A site that mixes exposed leucine, alanine and proline with glutamines, an arginine and a glutamate poses a double problem: a binder must cover hydrophobic surface without leaving the neighbouring polar groups unpaired. Here an antibody Fv faced such a site on a phosphotyrosine protein phosphatase I domain-containing protein from Sphingobacteriales bacterium UPWRP_1. All structures and outcomes were computational predictions, untested by experiment.

Target sequence: MQHETPASVNLLFVCMGNTCRSPMAAAFARKLLGKGATVQSAGIAVTAIMPSLQAVKALQLIYKTDISAHCPRPVQEFALDGFTHIIALDSYVMTFLADRYPVIASKLYAWNIADPYGGNEAEYADCAAQILQRLQLWCAETGLLPAP

Starting Fv: VH: EVQLVESGPALVKPTQTLTLTCSFSGFSLSTVIVGVSWIRQPPGKALEWLALILQLVINTYITYSSSLKTRLTISKDTSKSQVVLTMTNMDPVDTATYYCARVTTPSPKGHFGMDLWGRGTLVTVSS VL: QPVLTQPPSASGTPGQRVTISCSGSSSNFGNYSISWYQQVPGTAPKLLIYGNNKRLSGVPDRFSGSKSATSASLAISGLQSEDEADYYCAAYDKTIPLYWVFGGGTKLTVL

Computed backbone of the complex, before any changes:
């Protein structure tokens, strides 16, 4: 009949501490999707009050993207049923979310992005590159980017 | 009209390196989320996927068949509208028709497909 | 890495409905994006179905695709003589995008 108008896109990226992987993913998604999506990030075990300095540096120097103002937030602060897509950055986070929040199973996605914590500058840069690559493919696969 | 055409040698000797070129028109690899795959088909046998090169928004995504990845290299020349596949150490079992195909998301709802194929080129590996 | 199994052959008479199955060896089959290709002998394959059940523009609506947790099917209703061809399923795992695997193919004969 006719193309259904898409629902508003509301993304949540979740990693362990919300200091590196999920704020980097959220920043990339905001740039890639623009005003077409609302994007947030959270952690399952938040202990810090600011993002990892190496993540801030990698995004600024390589991608000209500033995440220094990010404040880590525990996933418990969010009403998860309000998101259209919830992305766990690794399988451990995926398992935690699925076990604790079974109602979100149908909107939950898992990536396999290793935690760079404790690594050097190159490891954080590699992490950012992997996230950006996976985000672009994932958005294309899920229909969040326009067809060519 | 969108087209892909494969070119390369019809005969290759064992141990030599095969170089195949996919020349295409009617689309560009500067277009995001558009790519080219290589697929082969030995005479009378099933299709076998070999490799993909895909233009992303920021960079290029490349992936290879795991069983063949040490022998395969794929590259593109966007200005010439070409994709090149090389396959090292050819063996008679590699005799096949080789196809290139466009990869895209045919609808705005996503999901990839190989939506347009070249006619194929037969490569025989024999001494 | 997944293995996709298809019956080596299938047959039907004009007007019948025929289905061709494609089953996976992996417990991860639910994450696959399934495509179906038609190959008339001596020609290149043509995409019919992608994303499990999405018909490519220009493909007749008598072709349809479906998928369950462990298998996928191509259905051809109102079978016609020109449908005689080889049919291949192909898949990629949505968690490892665009790494494709083909099934062994099914030769469809129209009696």
């Amino acid at each position: 009949m006719q193309h259904e108008t898409p629902a508003s896109v509301n993304l949540l990226f979740v990693c362990m501490g919300n200091t590196c992987r999920s704020p980097m993913a959220a920043a990339f998604a905001r740039k890639l999707l623009g005003k077409g999506a609302t994007v947030q990030s959270a952690g399952i075990a938040v202990t810090a009050i600011m993002p990892s300095l190496q993540a801030v540096k990698a995004l600024q120097l390589i991608y000209k993207t500033d995440i220094s103002a990010h404040c880590p937030r525990p996933v418990q602060e969010f009403a998860l049923d309000g998101f259209t897509h919830i992305i766990a950055l690794d399988s451990y986070v995926m398992t935690f979310l699925a076990d604790r929040y079974p109602v979100i199973a149908s909107k939950l996605y898992a990536w396999n992005i290793a935690d760079p914590y404790g690594g050097n500058e190159a490891e954080y840069a590699d992490c950012a590159a992997q996230i950006l690559q996976r985000l672009q493919l994932w958005c294309a696969e899920t229909g969040l980017l326009p067809a060519p | 009209e969108v087209q892909l055409v494969e070119s390369g040698p019809a005969l290759v000797k064992p141990t030599q390196t095969l170089t195949l070129t996919c020349s295409f028109s009617g689309f560009s690899l500067s277009t995001v989320i558009v790519g080219v795959s290589w697929i082969r088909q030995p005479p009378g046998k099933a299709l076998e996927w070999l490799a993909l090169i895909l233009q992303l928004v920021i960079n290029t995504y490349i992936t290879y068949s795991s069983s063949l990845k040490t022998r395969l290299t794929i590259s593109k020349d966007t200005s010439k509208s070409q994709v090149v596949l090389t396959m090292t150490n050819m063996d008679p079992v590699d005799t096949a028709t080789y196809y290139c195909a466009r990869v895209t998301t045919p609808s705005p709802k996503g999901h990839f497909g190989m939506d347009l194929w070249g006619r194929g080129t037969l490569v025989t590996v024999s001494s | 890495q997944p293995v996709l199994t298809q019956p080596p052959s299938a047959s039907g008479t004009p007007g019948q409905r025929v289905t061709i199955s494609c089953s996976g060896s992996s417990s991860n089959f639910g994450n696959y994006s399934i495509s179906w290709y038609q190959q008339v002998p001596g020609t290149a394959p043509k995409l019919l179905i992608y994303g499990n059940n999405k018909r490519l523009s220009g493909v007749p609506d008598r072709f349809s695709g479906s998928k369950s947790a462990t298998s996928a099917s191509l259905a051809i209703s109102g079978l016609q003589s020109e449908d005689e061809a080889d049919y291949y399923c192909a898949a990629y795992d949505k968690t490892i995008p665009l790494y494709w695997v083909f099934g062994g193919g099914t030769k469809l004969t129209v009696l």

Numbering ran sequentially along each chain, following no antibody scheme. Fv residues are marked heavy-chain or light-chain, and all others belong to the target.

Replacing heavy-chain tyrosine 61 with methionine, together with light-chain proline 97 to aspartate, gave a variant expected to be a stronger binder than the start, and it became the running best. The methionine preserved the tyrosine's packing against Gln133 and Leu137, while the aspartate exchanged proline's Leu137 contact for a hydrogen bond to Gln133. Elsewhere, heavy-chain Phe112 reached Leu137 and light-chain Thr95 met Ala110 and Trp111, although heavy-chain His111 lost its hydrogen bonding to Glu141. Neither replacement could be credited alone.

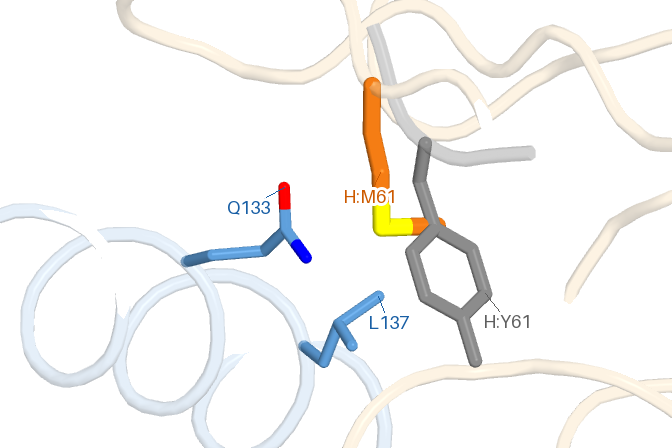
Heavy-chain tyrosine 61 (gray, old) to methionine (orange, new), with target Gln133 and Leu137 (blue). Dashes in these pictures mark polar contacts in a single prediction; the text follows the consensus of the predictions, so the two can differ.

Heavy-chain leucine 56 to isoleucine was expected to make a far weaker binder than the running best. Leucine had rested against Gln133 and Gln136, but the variant could not be placed reliably on the target. Since the two residues are isomers, side-chain shape may have mattered.

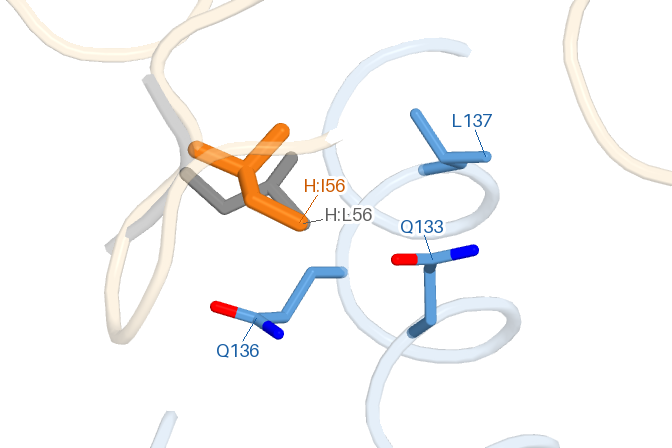
Heavy-chain leucine 56 to isoleucine, with target Gln133, Gln136 and Leu137.

With heavy-chain leucine 56 to proline and heavy-chain proline 108 to glutamate, a much weaker binder was expected. The original residues had touched Gln133 and Gln136, and Ala147, respectively. No dependable binding arrangement emerged, so contacts could not explain the loss.

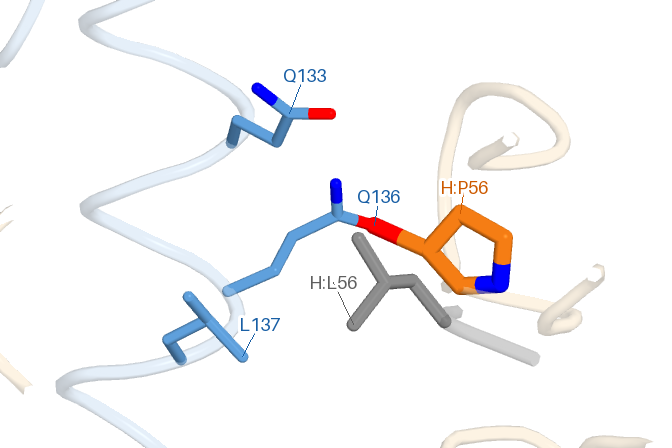
Heavy-chain leucine 56 to proline, beside target Gln133, Gln136 and Leu137.

A variant pairing heavy-chain lysine 109 to phenylalanine with heavy-chain phenylalanine 112 to tyrosine was expected to be a weaker binder. The lysine had lain against Thr142, whereas its successor only grazed Ala140 and Glu141. The tyrosine hydrogen-bonded to the Leu137 backbone but gave up Ala140, and light-chain Tyr92 lost its hydrogen bond to Glu141. The new bond apparently did not repay these losses.

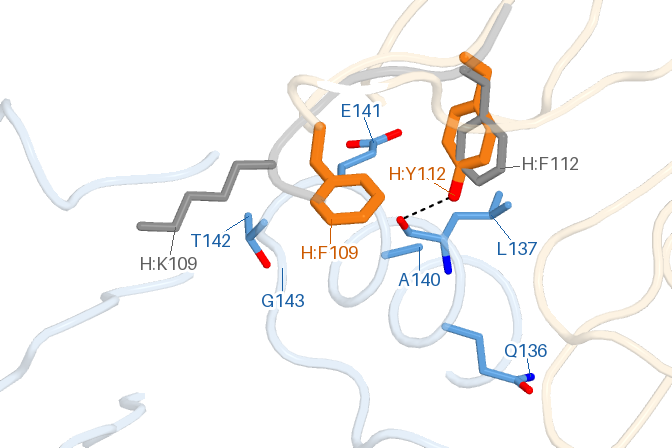
Heavy-chain lysine 109 to phenylalanine and phenylalanine 112 to tyrosine, with target Leu137, Ala140, Glu141 and Thr142.

Heavy-chain valine 57 to asparagine yielded what was expected to be a far weaker binder. The backbone hydrogen bond to Gln136 and the contact with Leu32 survived, but packing against Leu145 disappeared. A polar amide was probably ill suited to these leucines, whose side chains offer no hydrogen-bond partners.

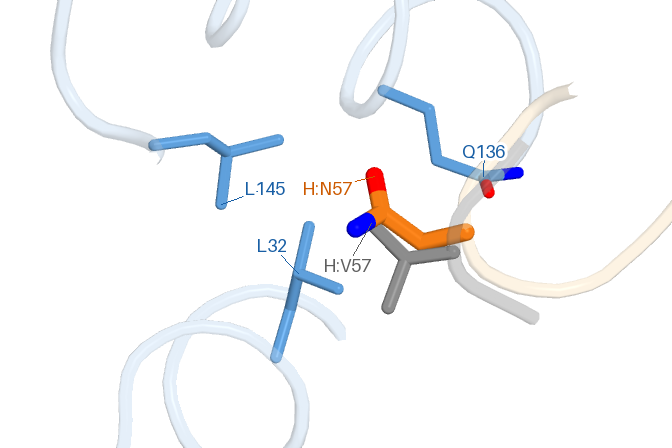
Heavy-chain valine 57 to asparagine, with target Leu32, Gln136 and Leu145.

For heavy-chain proline 108 to phenylalanine, the expectation was a weaker binder. The aromatic ring kept Ala147 and added Pro148, yet heavy-chain Phe112 left Ala140, light-chain Thr95 left Ala110, and light-chain Tyr92 no longer hydrogen-bonded to Glu141. Proline may have held the loop in a shape that served the wider interface.

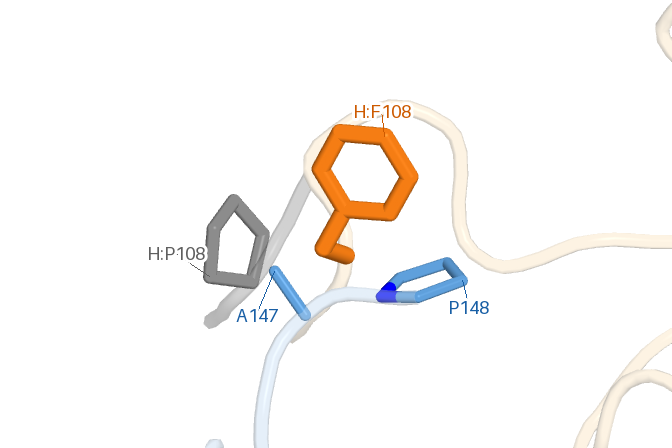
Heavy-chain proline 108 to phenylalanine, near target Ala147 and Pro148.

Together, heavy-chain leucine 56 to arginine and light-chain isoleucine 96 to valine were expected to produce a much weaker binder. The leucine had covered Gln133 and Gln136, and the isoleucine had touched Asn112 while its backbone hydrogen-bonded to Arg134. The variant's placement was too uncertain to show what became of these contacts.

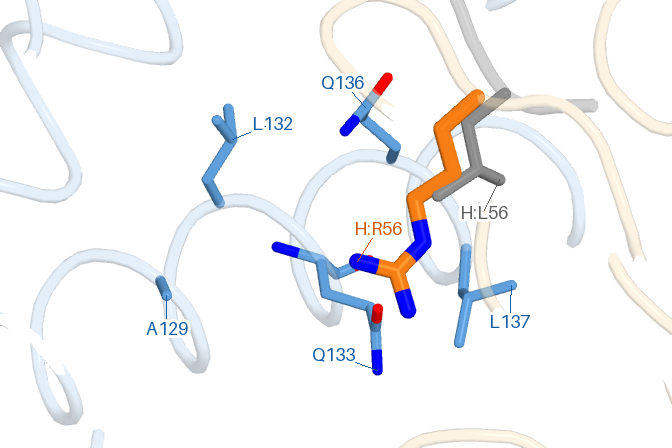
Heavy-chain leucine 56 to arginine, overlaid on the earlier design's pose, with target Leu132, Gln133, Gln136 and Leu137.

The variant carrying heavy-chain isoleucine 33 to proline was expected to be a weaker binder. Isoleucine had spanned Ala140 and Leu145, while proline reached only Ala140. Its shorter reach or its constraint on the backbone could have been responsible.

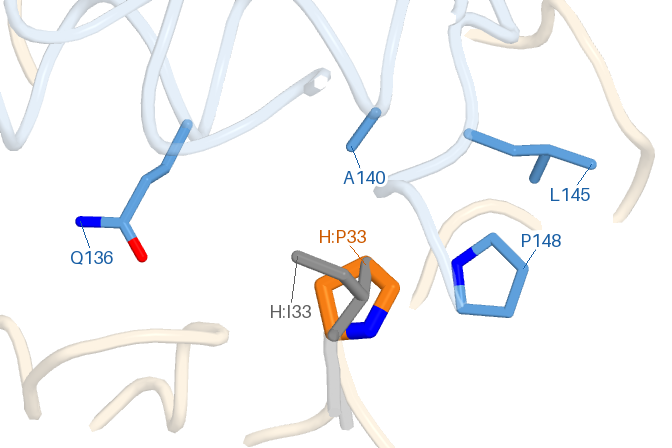
Heavy-chain isoleucine 33 to proline, with target Ala140, Leu145 and Pro148.

Light-chain tyrosine 92 to arginine was expected to give a stronger binder and was carried into the running best. A hydrogen bond to Glu141 became a salt bridge, suggesting that this carboxylate favored a positive partner. Around Arg134, light-chain Asp97 gained a salt bridge, and backbone hydrogen bonding passed from light-chain Lys94 and Ile96 to light-chain Thr95. That isoleucine also lost its packing against Asn112.

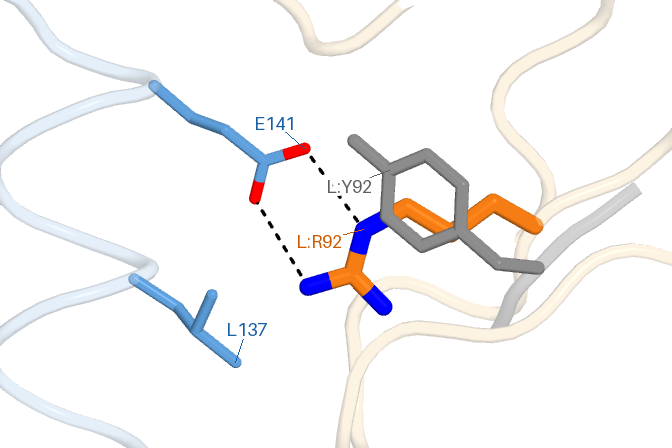
Light-chain tyrosine 92 to arginine, with target Leu137 and Glu141.

Heavy-chain methionine 61 to isoleucine, combined with heavy-chain glycine 110 to histidine, was expected to result in a weaker binder. Isoleucine retained Gln133 and Leu137, and histidine lay against Glu141 and Gly143 where glycine had scarcely met the target. However, Gln133 lost its packing with heavy-chain Leu56 and its hydrogen bond with heavy-chain Asn59, which may have outweighed the added contacts.

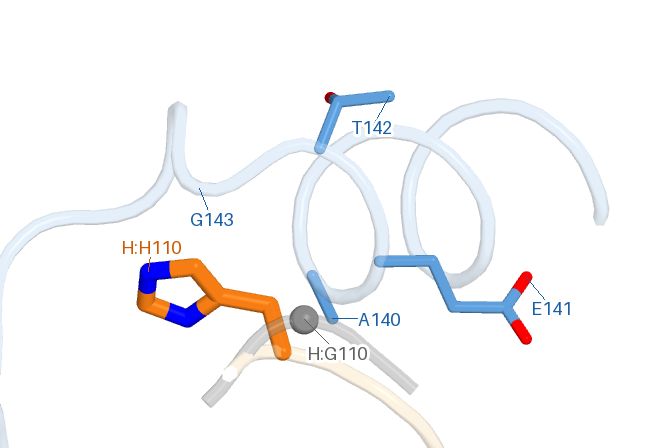
Heavy-chain glycine 110 to histidine, beside target Ala140 through Gly143.

A variant with heavy-chain isoleucine 58 to valine, heavy-chain glycine 110 to lysine and light-chain isoleucine 96 to valine was expected to be a stronger binder, and it took over as the running best. The heavy-chain valine stopped packing against Gln136 but kept its backbone bond there and its contact with Leu132. Lysine extended to Thr142 and Gly143, heavy-chain Lys109 gained Ala147, and the light-chain valine remained peripheral. Fuller coverage of this target loop was a plausible cause, although no replacement was isolated.

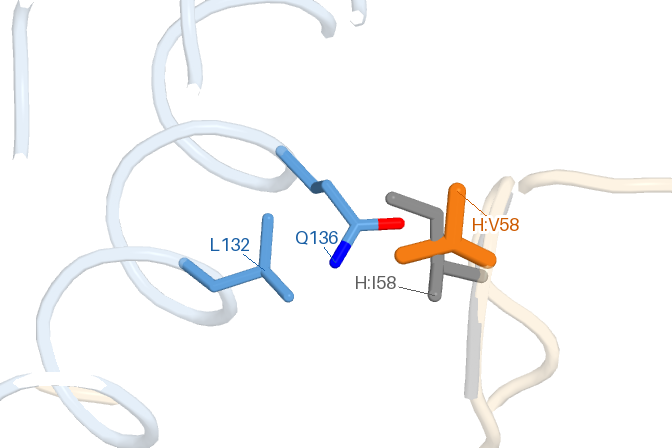
Heavy-chain isoleucine 58 to valine, with target Leu132 and Gln136.

From heavy-chain leucine 56 to alanine, a weaker binder was expected. Alanine still touched Gln136 but no longer Gln133, which also lost its hydrogen bond to heavy-chain Asn59. Leucine may have helped position that glutamine for bonding.

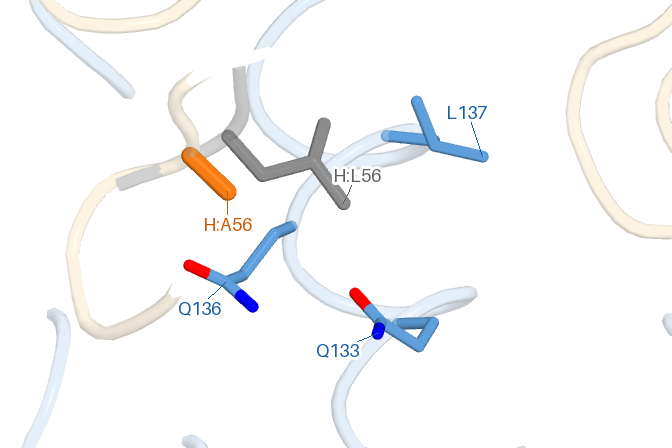
Heavy-chain leucine 56 to alanine, with target Gln133, Gln136 and Leu137.

Heavy-chain methionine 61 to tyrosine, heavy-chain lysine 110 to glycine and light-chain valine 96 to leucine were jointly expected to make a weaker binder. Tyrosine kept methionine's partners, leucine reached Asn112, and heavy-chain His111 regained a backbone bond to Glu141. Against this, glycine surrendered the packing on Thr142 and Gly143, heavy-chain Lys109 left Ala147, and heavy-chain Leu56 and Asn59 lost Gln133. These losses seemed to dominate.

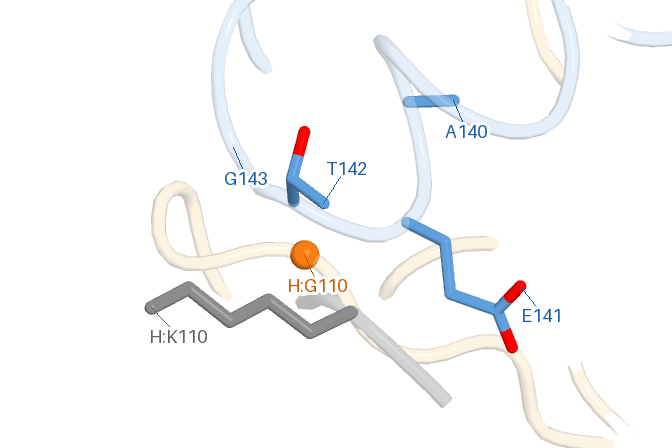
Heavy-chain lysine 110 to glycine, beside target Ala140 through Gly143.

With heavy-chain leucine 54 to isoleucine, heavy-chain methionine 61 to tyrosine and light-chain threonine 95 to serine, the Fv was expected to be a far weaker binder. Isoleucine lost leucine's glancing contact with Leu137, and tyrosine packed against Gln133 alone. Serine preserved the Trp111 contact and the backbone bonds to Asn112 and Arg134 but lost Ala110, perhaps for want of threonine's methyl group. Heavy-chain Leu56 and Asn59 again parted from Gln133. The loss could not be assigned to one replacement.

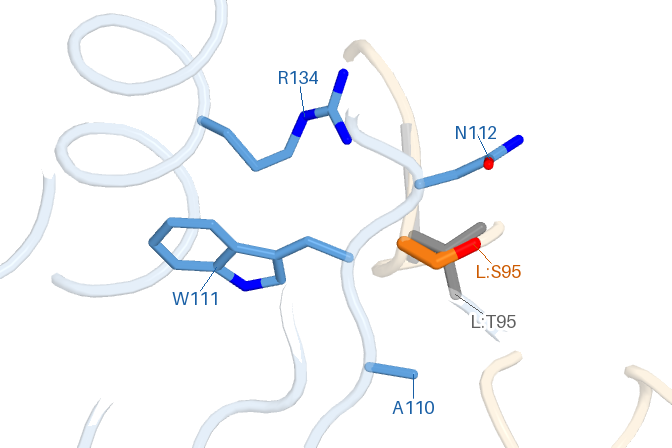
Light-chain threonine 95 to serine, with target Ala110, Trp111, Asn112 and Arg134.

The overall best design differed from the start by heavy-chain Val58, Met61 and Lys110 and light-chain Arg92, Val96 and Asp97. Its interface was modelled with confidence, and it was expected to be a far stronger binder than the starting Fv.

Final Fv: VH: EVQLVESGPALVKPTQTLTLTCSFSGFSLSTVIVGVSWIRQPPGKALEWLALILQLVVNTMITYSSSLKTRLTISKDTSKSQVVLTMTNMDPVDTATYYCARVTTPSPKKHFGMDLWGRGTLVTVSS VL: QPVLTQPPSASGTPGQRVTISCSGSSSNFGNYSISWYQQVPGTAPKLLIYGNNKRLSGVPDRFSGSKSATSASLAISGLQSEDEADYYCAARDKTVDLYWVFGGGTKLTVL

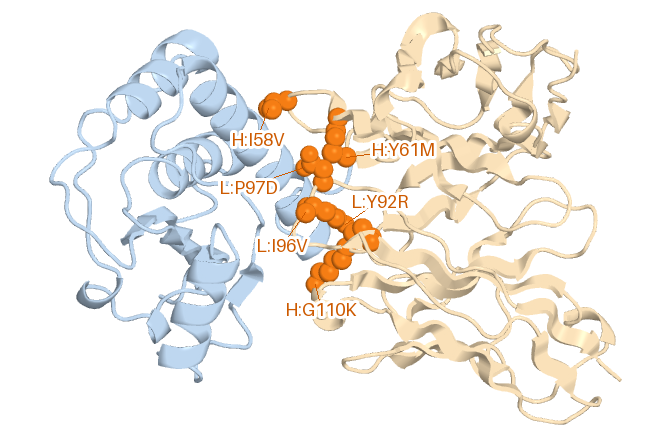
The final complex, with the target pale blue, the Fv pale orange and side chains differing from the start as orange spheres.

The predictions favored a binder that covered the target's leucines while pairing the polar groups between them. Heavy-chain Leu56 and Asn59 engaged Gln133 and Gln136, heavy-chain Val57 and Val58 combined hydrophobic packing with backbone bonds to Gln136, and heavy-chain Met61 and Phe112 covered Leu137. Complementary charge suited the site, most clearly light-chain Arg92 opposite Glu141, while light-chain Thr95 supplied backbone bonds to Asn112 and Arg134. Light-chain Asp97 opposite Arg134, the flexible heavy-chain Met61 and the long heavy-chain Lys110 were supported only in combination with other replacements. The predictions disfavored shortening or reshaping heavy-chain Leu56, a polar amide at heavy-chain position 57, proline at heavy-chain position 33 and phenylalanine at heavy-chain position 108, as well as new contacts that came at the expense of the polar bonds from heavy-chain Asn59 to Gln133 or from light-chain position 92 to Glu141.